The binder, an antibody Fv, covered a surface of a DUF1801 domain-containing protein from an Actinomycetes bacterium. This surface was made mainly of loops and strands, with aromatic side chains lying among lysines, serines and glycines.

Target sequence: MTKAEVTAHLKKFDQPQRAALEEVRKTISAALPGCKEVIKYGIPTFMLNGEAVIGLDGFSKHNSVFPYSGSFNSRMKDELATYAKTKGSIHFDRDKPMPKGLLRKIVKERLRQMQEV

Starting design: VH: QVQLVQSGAEVKKPGASVKVSCKASGYVFTDYTIHWVRQAPGQGLEWMGTIKPDDGKTNYAQKFQGRVSMTRDTSTSTVYMELSSLRYEDTAVYYCARTDFLDIGDDDDDDRGALEYWGQGTLVTVSS VL: QSVLTQPASVSGSPGQSITISCTGTSSDVKYLDYVSWYQQHPGKAPKLMIYEASQRASGVSSRFSGSKSGNTASLTISGLQAEDEADYYCFSRANKYSWVFGGGTKLTVL

The predicted pose of the binder on its target:
Amino acid sequence: MTKAEVTAHLKKFDQPQRAALEEVRKTISAALPGCKEVIKYGIPTFMLNGEAVIGLDGFSKHNSVFPYSGSFNSRMKDELATYAKTKGSIHFDRDKPMPKGLLRKIVKERLRQMQEV
Amino acid sequence: QVQLVQSGAEVKKPGASVKVSCKASGYVFTDYTIHWVRQAPGQGLEWMGTIKPDDGKTNYAQKFQGRVSMTRDTSTSTVYMELSSLRYEDTAVYYCARTDFLDIGDDDDDDRGALEYWGQGTLVTVSS
Amino acid sequence: QSVLTQPASVSGSPGQSITISCTGTSSDVKYLDYVSWYQQHPGKAPKLMIYEASQRASGVSSRFSGSKSGNTASLTISGLQAEDEADYYCFSRANKYSWVFGGGTKLTVL
């Protein structure tokens, strides 16, 4: 149901953008064993224990990772210094995935944030 | 323990203004859009508008454009709805409600989600 | 602008299933993917029952289900019980900047 819907969603994007998004998807999935992939309000989202951990989507001029928190980006200020951001998103190159090491760190820090609640 | 606590009931004369407050707690106030909804006695729910507490941006239903003003105070986690030039037809219970979808601040289409948490309602009676 | 049309009333006997419709215009098709449904008992604030057309809100009985086909969203209540007697509203975006409630449906349990 859900992985197939995310795959179908990402097929809307042309190469090389789709490959960049799929590489980020693969890295996040590997960092979240036991997660479910869903479309949540139109956004590919990684769910763990019924909660949204990270979202991922593509746009015409960039891609985005969504930490589902308005305060997440300040927790990684130094690591995200070179990335364009909004309060709820981290933008990355349309045609090139985020580095795997950074993605793993984002996922780890997001999980840490969720446990503090 | 998300809570929205509204100010108390008001009695106003035609032509006056009313300002209803809605104090939020139990969540990050600036992360979620607040809707205002009213219900006249014996009638259905009527959407009035939205406010984004982060930047104060508002959207109003056309029916209320020019008579409604929504504001917020981030230091007290409170939103306000002010309705001016009151008429008898404005007698209603006024609700604030918070969405279930985090405002990601990126696109015009970011305003989505259902109204998961509601204030208790504020009765505004307009009578002479 | 946009209108969401609901029947004014529906009724059913305990144990039966009933369905409440919420019909928009053809321009509303994509917005109904995010339709939500609210139950309201007299004197109380509305309670969210269904979001994203078909997802049950936390703590809502599995007797409540939602669906969407074309311009019409539906709320179905199975195994009807006395406490289900209430007013029901659908809610959706009307356009990029605005939202609209359906007119409401009074459910009577006989």

All structures and effects described here were model-based predictions, and none was tested experimentally. Residues were numbered sequentially along each chain; binder residues are marked VH or VL, and unmarked residues belong to the target. Each mutant was made from, and compared with, the best design so far, termed the template.

## VH F101R and D103N

In CDR-H3, VH F101 lay against Y41, I43 and Y68, while VH D103 made no persistent contact. In silico, the mutant's affinity fell far below the template's. No reliable pose emerged. Arginine probably suited this largely nonpolar patch poorly, although the mutations were not separated.

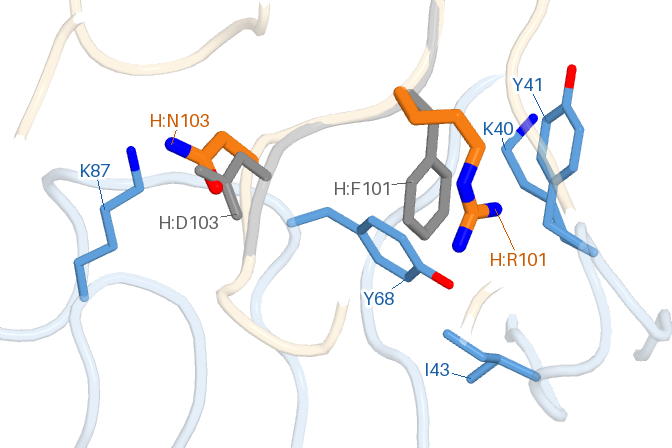
VH F101R and D103N on the template's pose near target Y41, I43 and Y68, with old side chains gray, new ones orange and target residues blue. These views use one predicted model apiece and draw its polar contacts as dashes; the description keeps to bonds found in a majority of the models.

## VH V28I and L102V

VH V28, in CDR-H1, had no regular partner, and VH L102, in CDR-H3, rested on Y68 and S69. Predicted affinity turned out much higher, and this mutant became the template. VH I28 reached the helical Q113, while VH V102 kept only Y68. Longer reach at one site, a neater fit at the other, or both may have helped.

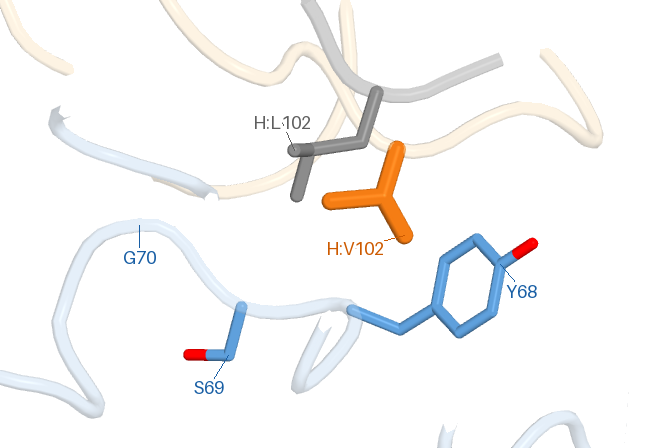
VH L102V beside target Y68, S69 and G70.

## VH D100E

VH D100, in CDR-H3, lay against Y41 and hydrogen-bonded to it. The mutation was predicted to destabilize the complex severely. The mutant could not be placed with confidence. Since the charge was conserved, the extra methylene probably pushed the carboxylate out of position.

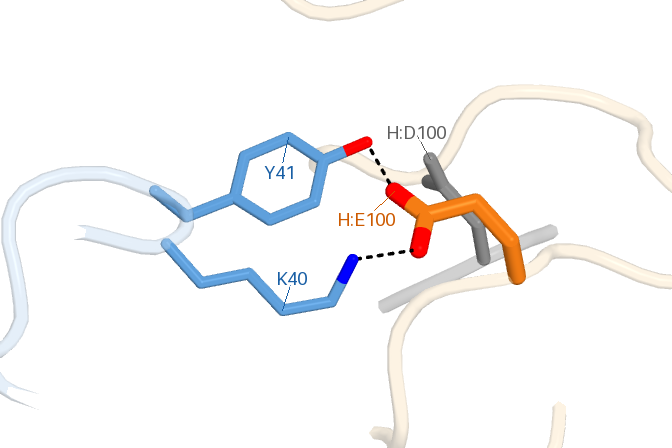
VH D100E beside target K40 and Y41.

## VH I28K, V102A and I104V

VH I28 touched Q113, VH V102 touched Y68, and VH I104, in CDR-H3, grazed T86 and G88. With these mutations, the binder was expected to bind far worse. Its placement was uncertain. Loss of branched nonpolar surface was a plausible cause, but no single mutation could be blamed.

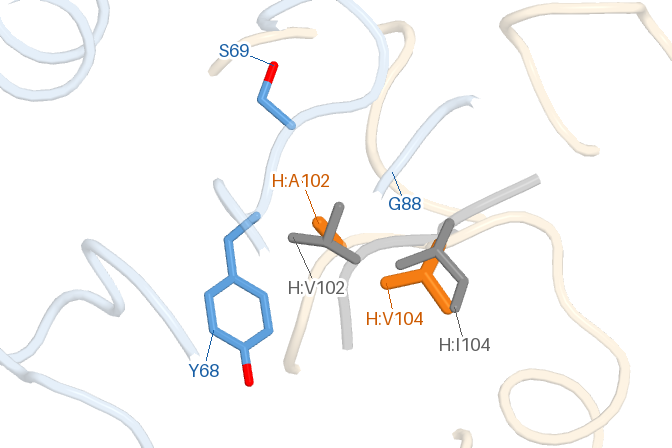
VH I104V and V102A on the template's pose, near target Y68, S69 and G88.

## VH Y27P, VH D31S and VL Y34S

In CDR-H1, VH Y27 brushed V117, and VH D31 hydrogen-bonded to S69 and the G70 backbone; VL Y34, in CDR-L1, leaned on Y41. Relative to the template, the mutant probably bound far worse in the model. No dependable complex was obtained. The serines may have been too short to preserve these contacts, and proline may have distorted CDR-H1.

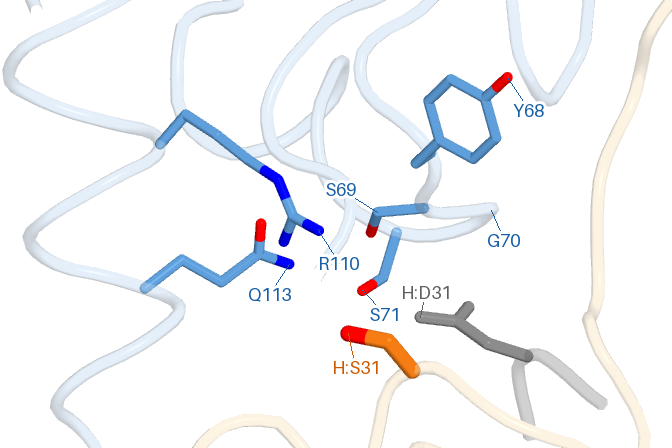
VH D31S near target Y68, S69, G70 and S71.

## VH R112M and A114I

Both CDR-H3 residues engaged Y41: VH R112 lay against it and hydrogen-bonded to its backbone, while VH A114 bonded to it through its own backbone. Computed affinity declined sharply. The binding mode was unresolved. Methionine lacked arginine's hydrogen-bond donors, and isoleucine may have crowded the tyrosine.

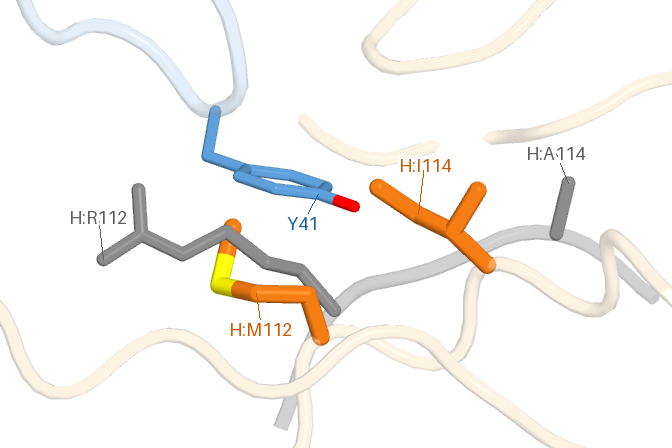
VH R112M and A114I around target Y41.

## VH A114L

This mutation enlarged only VH A114, the backbone partner of Y41. Modelled affinity turned out lower. Leucine pressed against Y41 in place of the hydrogen bond, and the pose shifted. VH D100 gained a salt bridge with K40, but VH F101 left Y41 and I43, VH V102 left Y68, and VH K52 approached the like-charged K87. The added bulk apparently displaced the binder.

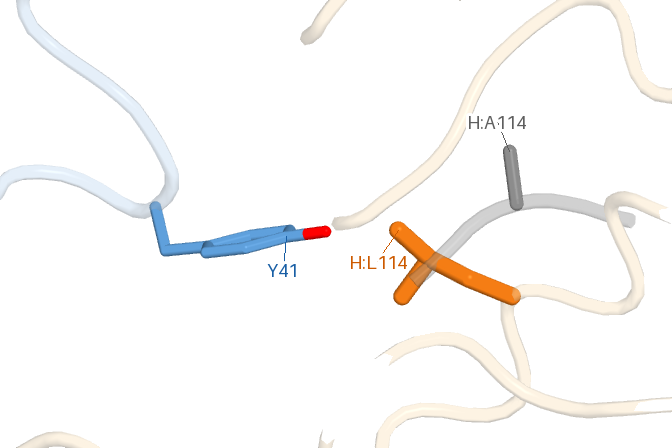
VH A114L beside target Y41.

## VH D100N and V102D

VH D100 was hydrogen-bonded to Y41, and VH V102 sat against Y68. The pair was predicted to destabilize the complex greatly. No trustworthy pose was found. Asparagine may have been a weaker acceptor for Y41, and aspartate brought a charge against an aromatic ring; either could have been costly.

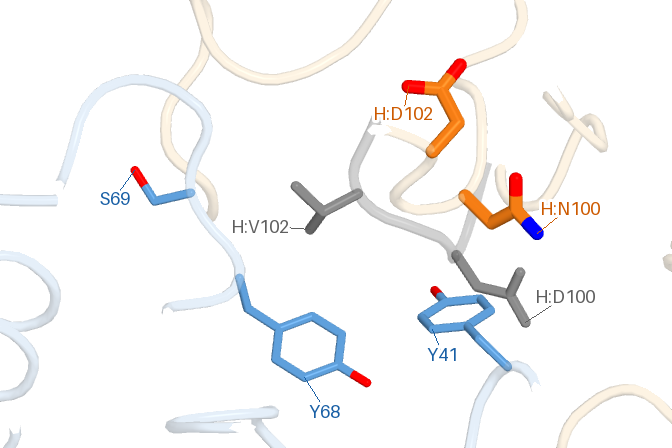
VH D100N and V102D near target Y41, Y68 and S69.

## VH A114W

Tryptophan replaced VH A114, whose backbone bonded to Y41. The binder was expected to bind worse. The indole met Y41, but the hydrogen bond disappeared, VH R112 lost Y41, and VH F101 lost I43. As with leucine, a new salt bridge between VH D100 and K40 did not compensate, suggesting that this position had little spare room.

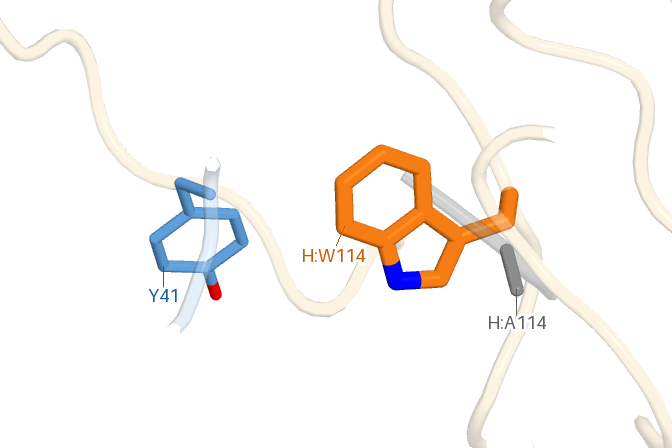
VH A114W beside target Y41.

## VH D31F and I104Q

VH D31 bonded to S69 and G70, whereas VH I104 only skimmed T86 and G88. Relative to the template, predicted binding was far weaker. The model settled on no clear pose. Phenylalanine could not reproduce aspartate's hydrogen bonds, a likely cost, although glutamine may also have contributed.

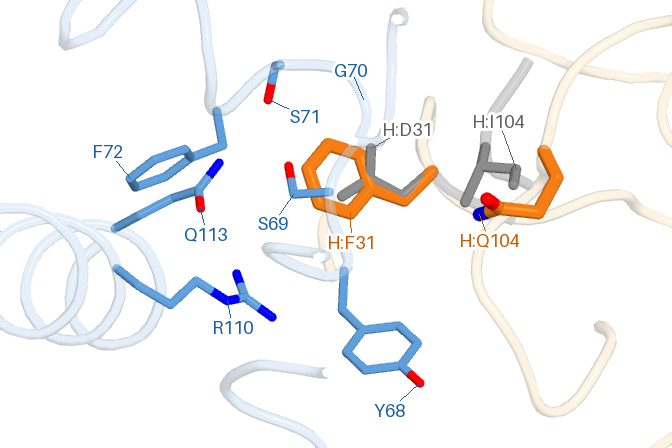
VH I104Q and D31F on the template's pose, near target Y68, S69, G70 and S71.

## VL Y97S

VL Y97, in CDR-L3, had no lasting contact with the target. In silico, affinity improved, and the mutant became the template. Serine made no lasting contact either, so the contacts did not explain the gain.

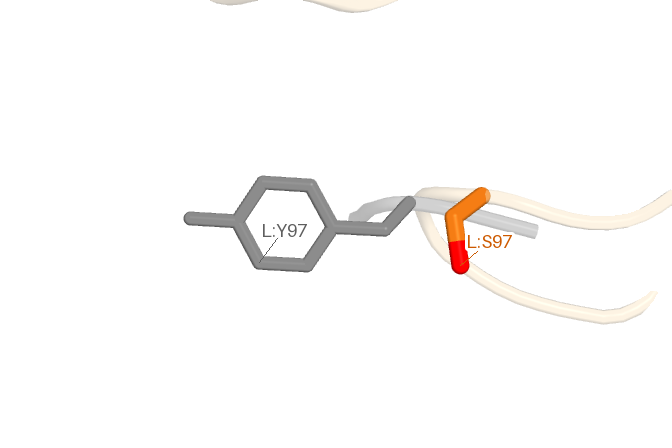
VL Y97S, with no target residue close enough to be drawn.

## VH Y27I and VL Q55I

VH Y27 lightly touched V117, and VL Q55, in CDR-L2, lay against M1. Computed affinity turned out much lower. The pose could not be established. These peripheral contacts offered little explanation, though VH Y27 may have supported the shape of CDR-H1.

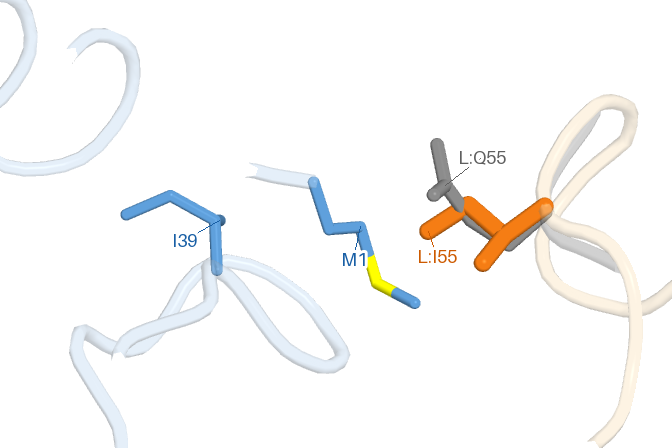
VL Q55I on the template's pose, near target M1 and I39.

## VH D106E, VL Y51P and VL R56I

Neither VH D106, in CDR-H3, nor VL R56, in CDR-L2, had a steady partner in the template, while the framework residue VL Y51 rested on Y41. The combination was predicted to stabilize the complex, and all three mutations were carried forward.

VH E106 lay against F59, F66, S89 and H91 and hydrogen-bonded to H62, S64, S89 and H91. VL P51 bonded to Y41 through its backbone, and VL I56 remained out of contact. Hydrogen bonds also formed from the VH G105 backbone to T86 and from VL Y34 to the Y41 backbone. Glutamate's longer reach toward the serines and histidines offered a plausible explanation, but its contribution was not isolated.

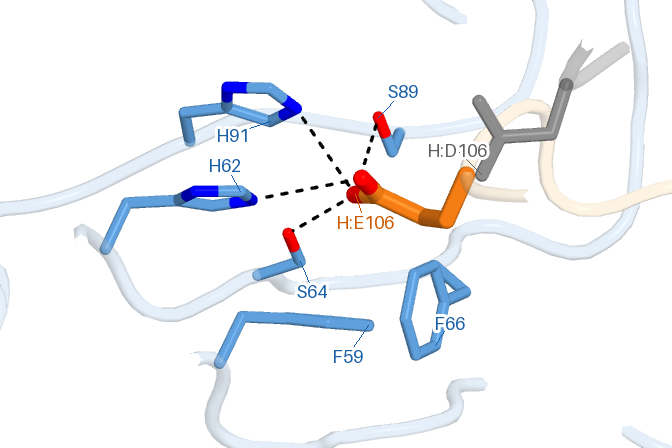
VH D106E among target F59, H62, S64, F66, S89 and H91.

## VH I104G and R112S

In this template, VH I104 nestled against I43, F66 and Y68, and VH R112 still held Y41. With both shortened, the binder was expected to bind far worse. Glycine made no stable contact, and serine touched Y41 without bonding to its backbone. VH F101 also lost I43. Reduced nonpolar burial and the missing hydrogen bond probably shared responsibility.

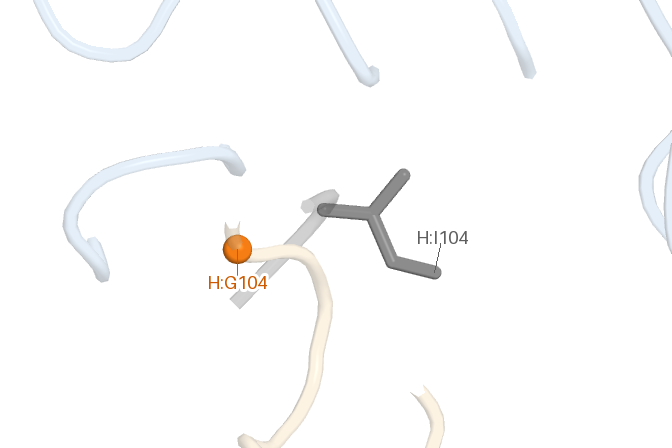
VH I104G, with the template laid onto the new pose and no target residue close enough to be drawn.

## VH D103N, I104V and E106M

VH D103 grazed G88, VH I104 covered I43, F66 and Y68, and VH E106 occupied the serine and histidine site. Relative to the template, the mutant probably bound about the same in the model, and the template was retained. VH N103 had no steady contact. VH V104 moved to G70 and K87, forming a backbone hydrogen bond with G88, while VH M106 met F66, Y68 and G88. These contacts, with a salt bridge between VH D100 and K40, may have offset the loss of glutamate's hydrogen bonds.

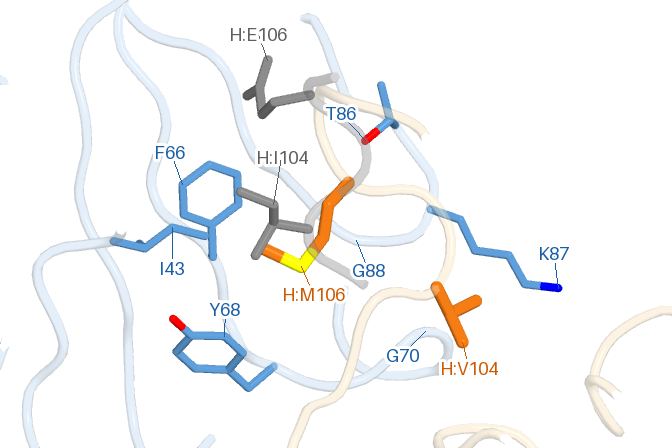
VH E106M and I104V near target F66, Y68, G70, K87 and G88, with the template laid onto the new pose.

## The resulting design and the target's preferences

The best design carried VH V28I, L102V and D106E with VL Y51P, R56I and Y97S. It had a confidently modelled interface and was predicted to bind far better than the starting design.

Final design: VH: QVQLVQSGAEVKKPGASVKVSCKASGYIFTDYTIHWVRQAPGQGLEWMGTIKPDDGKTNYAQKFQGRVSMTRDTSTSTVYMELSSLRYEDTAVYYCARTDFVDIGEDDDDDRGALEYWGQGTLVTVSS VL: QSVLTQPASVSGSPGQSITISCTGTSSDVKYLDYVSWYQQHPGKAPKLMIPEASQIASGVSSRFSGSKSGNTASLTISGLQAEDEADYYCFSRANKSSWVFGGGTKLTVL

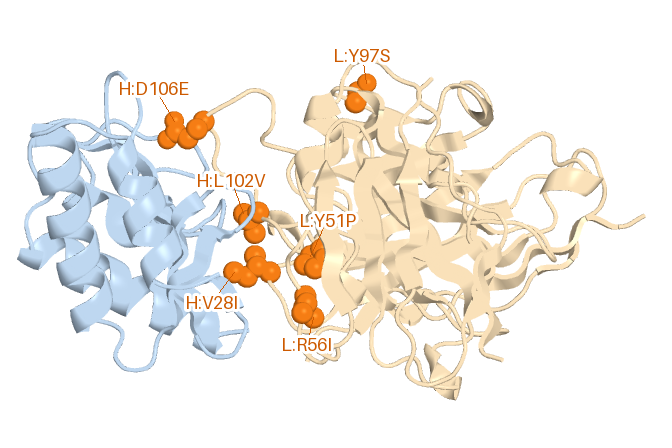
The final complex, with the target pale blue, the binder pale orange and side chains that differ from the start as orange spheres.

The predictions favored enclosing Y41 with VH D100, F101, R112 and A114, supported by VL Y34, P51 and E52. The evidence was clearest for aspartate over glutamate at VH 100 and alanine over bulky residues at VH 114, where single mutations were compared.

Elsewhere, the preferences were inferred from combined mutations and modelled contacts. The patch formed by I43, F66 and Y68 suited an aromatic residue at VH 101 and branched nonpolar residues at VH 102 and 104, while isoleucine at VH 28 reached Q113 and V117. Polar sites were matched by acids: VH D31 at S69 and G70, VH D54 at K87, and VH E106 at H62, S64, S89 and H91, although methionine was tolerated at VH 106 in a rearranged loop. The predictions argued against placing charge on the nonpolar patch, stripping away the side chains that covered it, and crowding Y41 or removing its hydrogen-bond partners.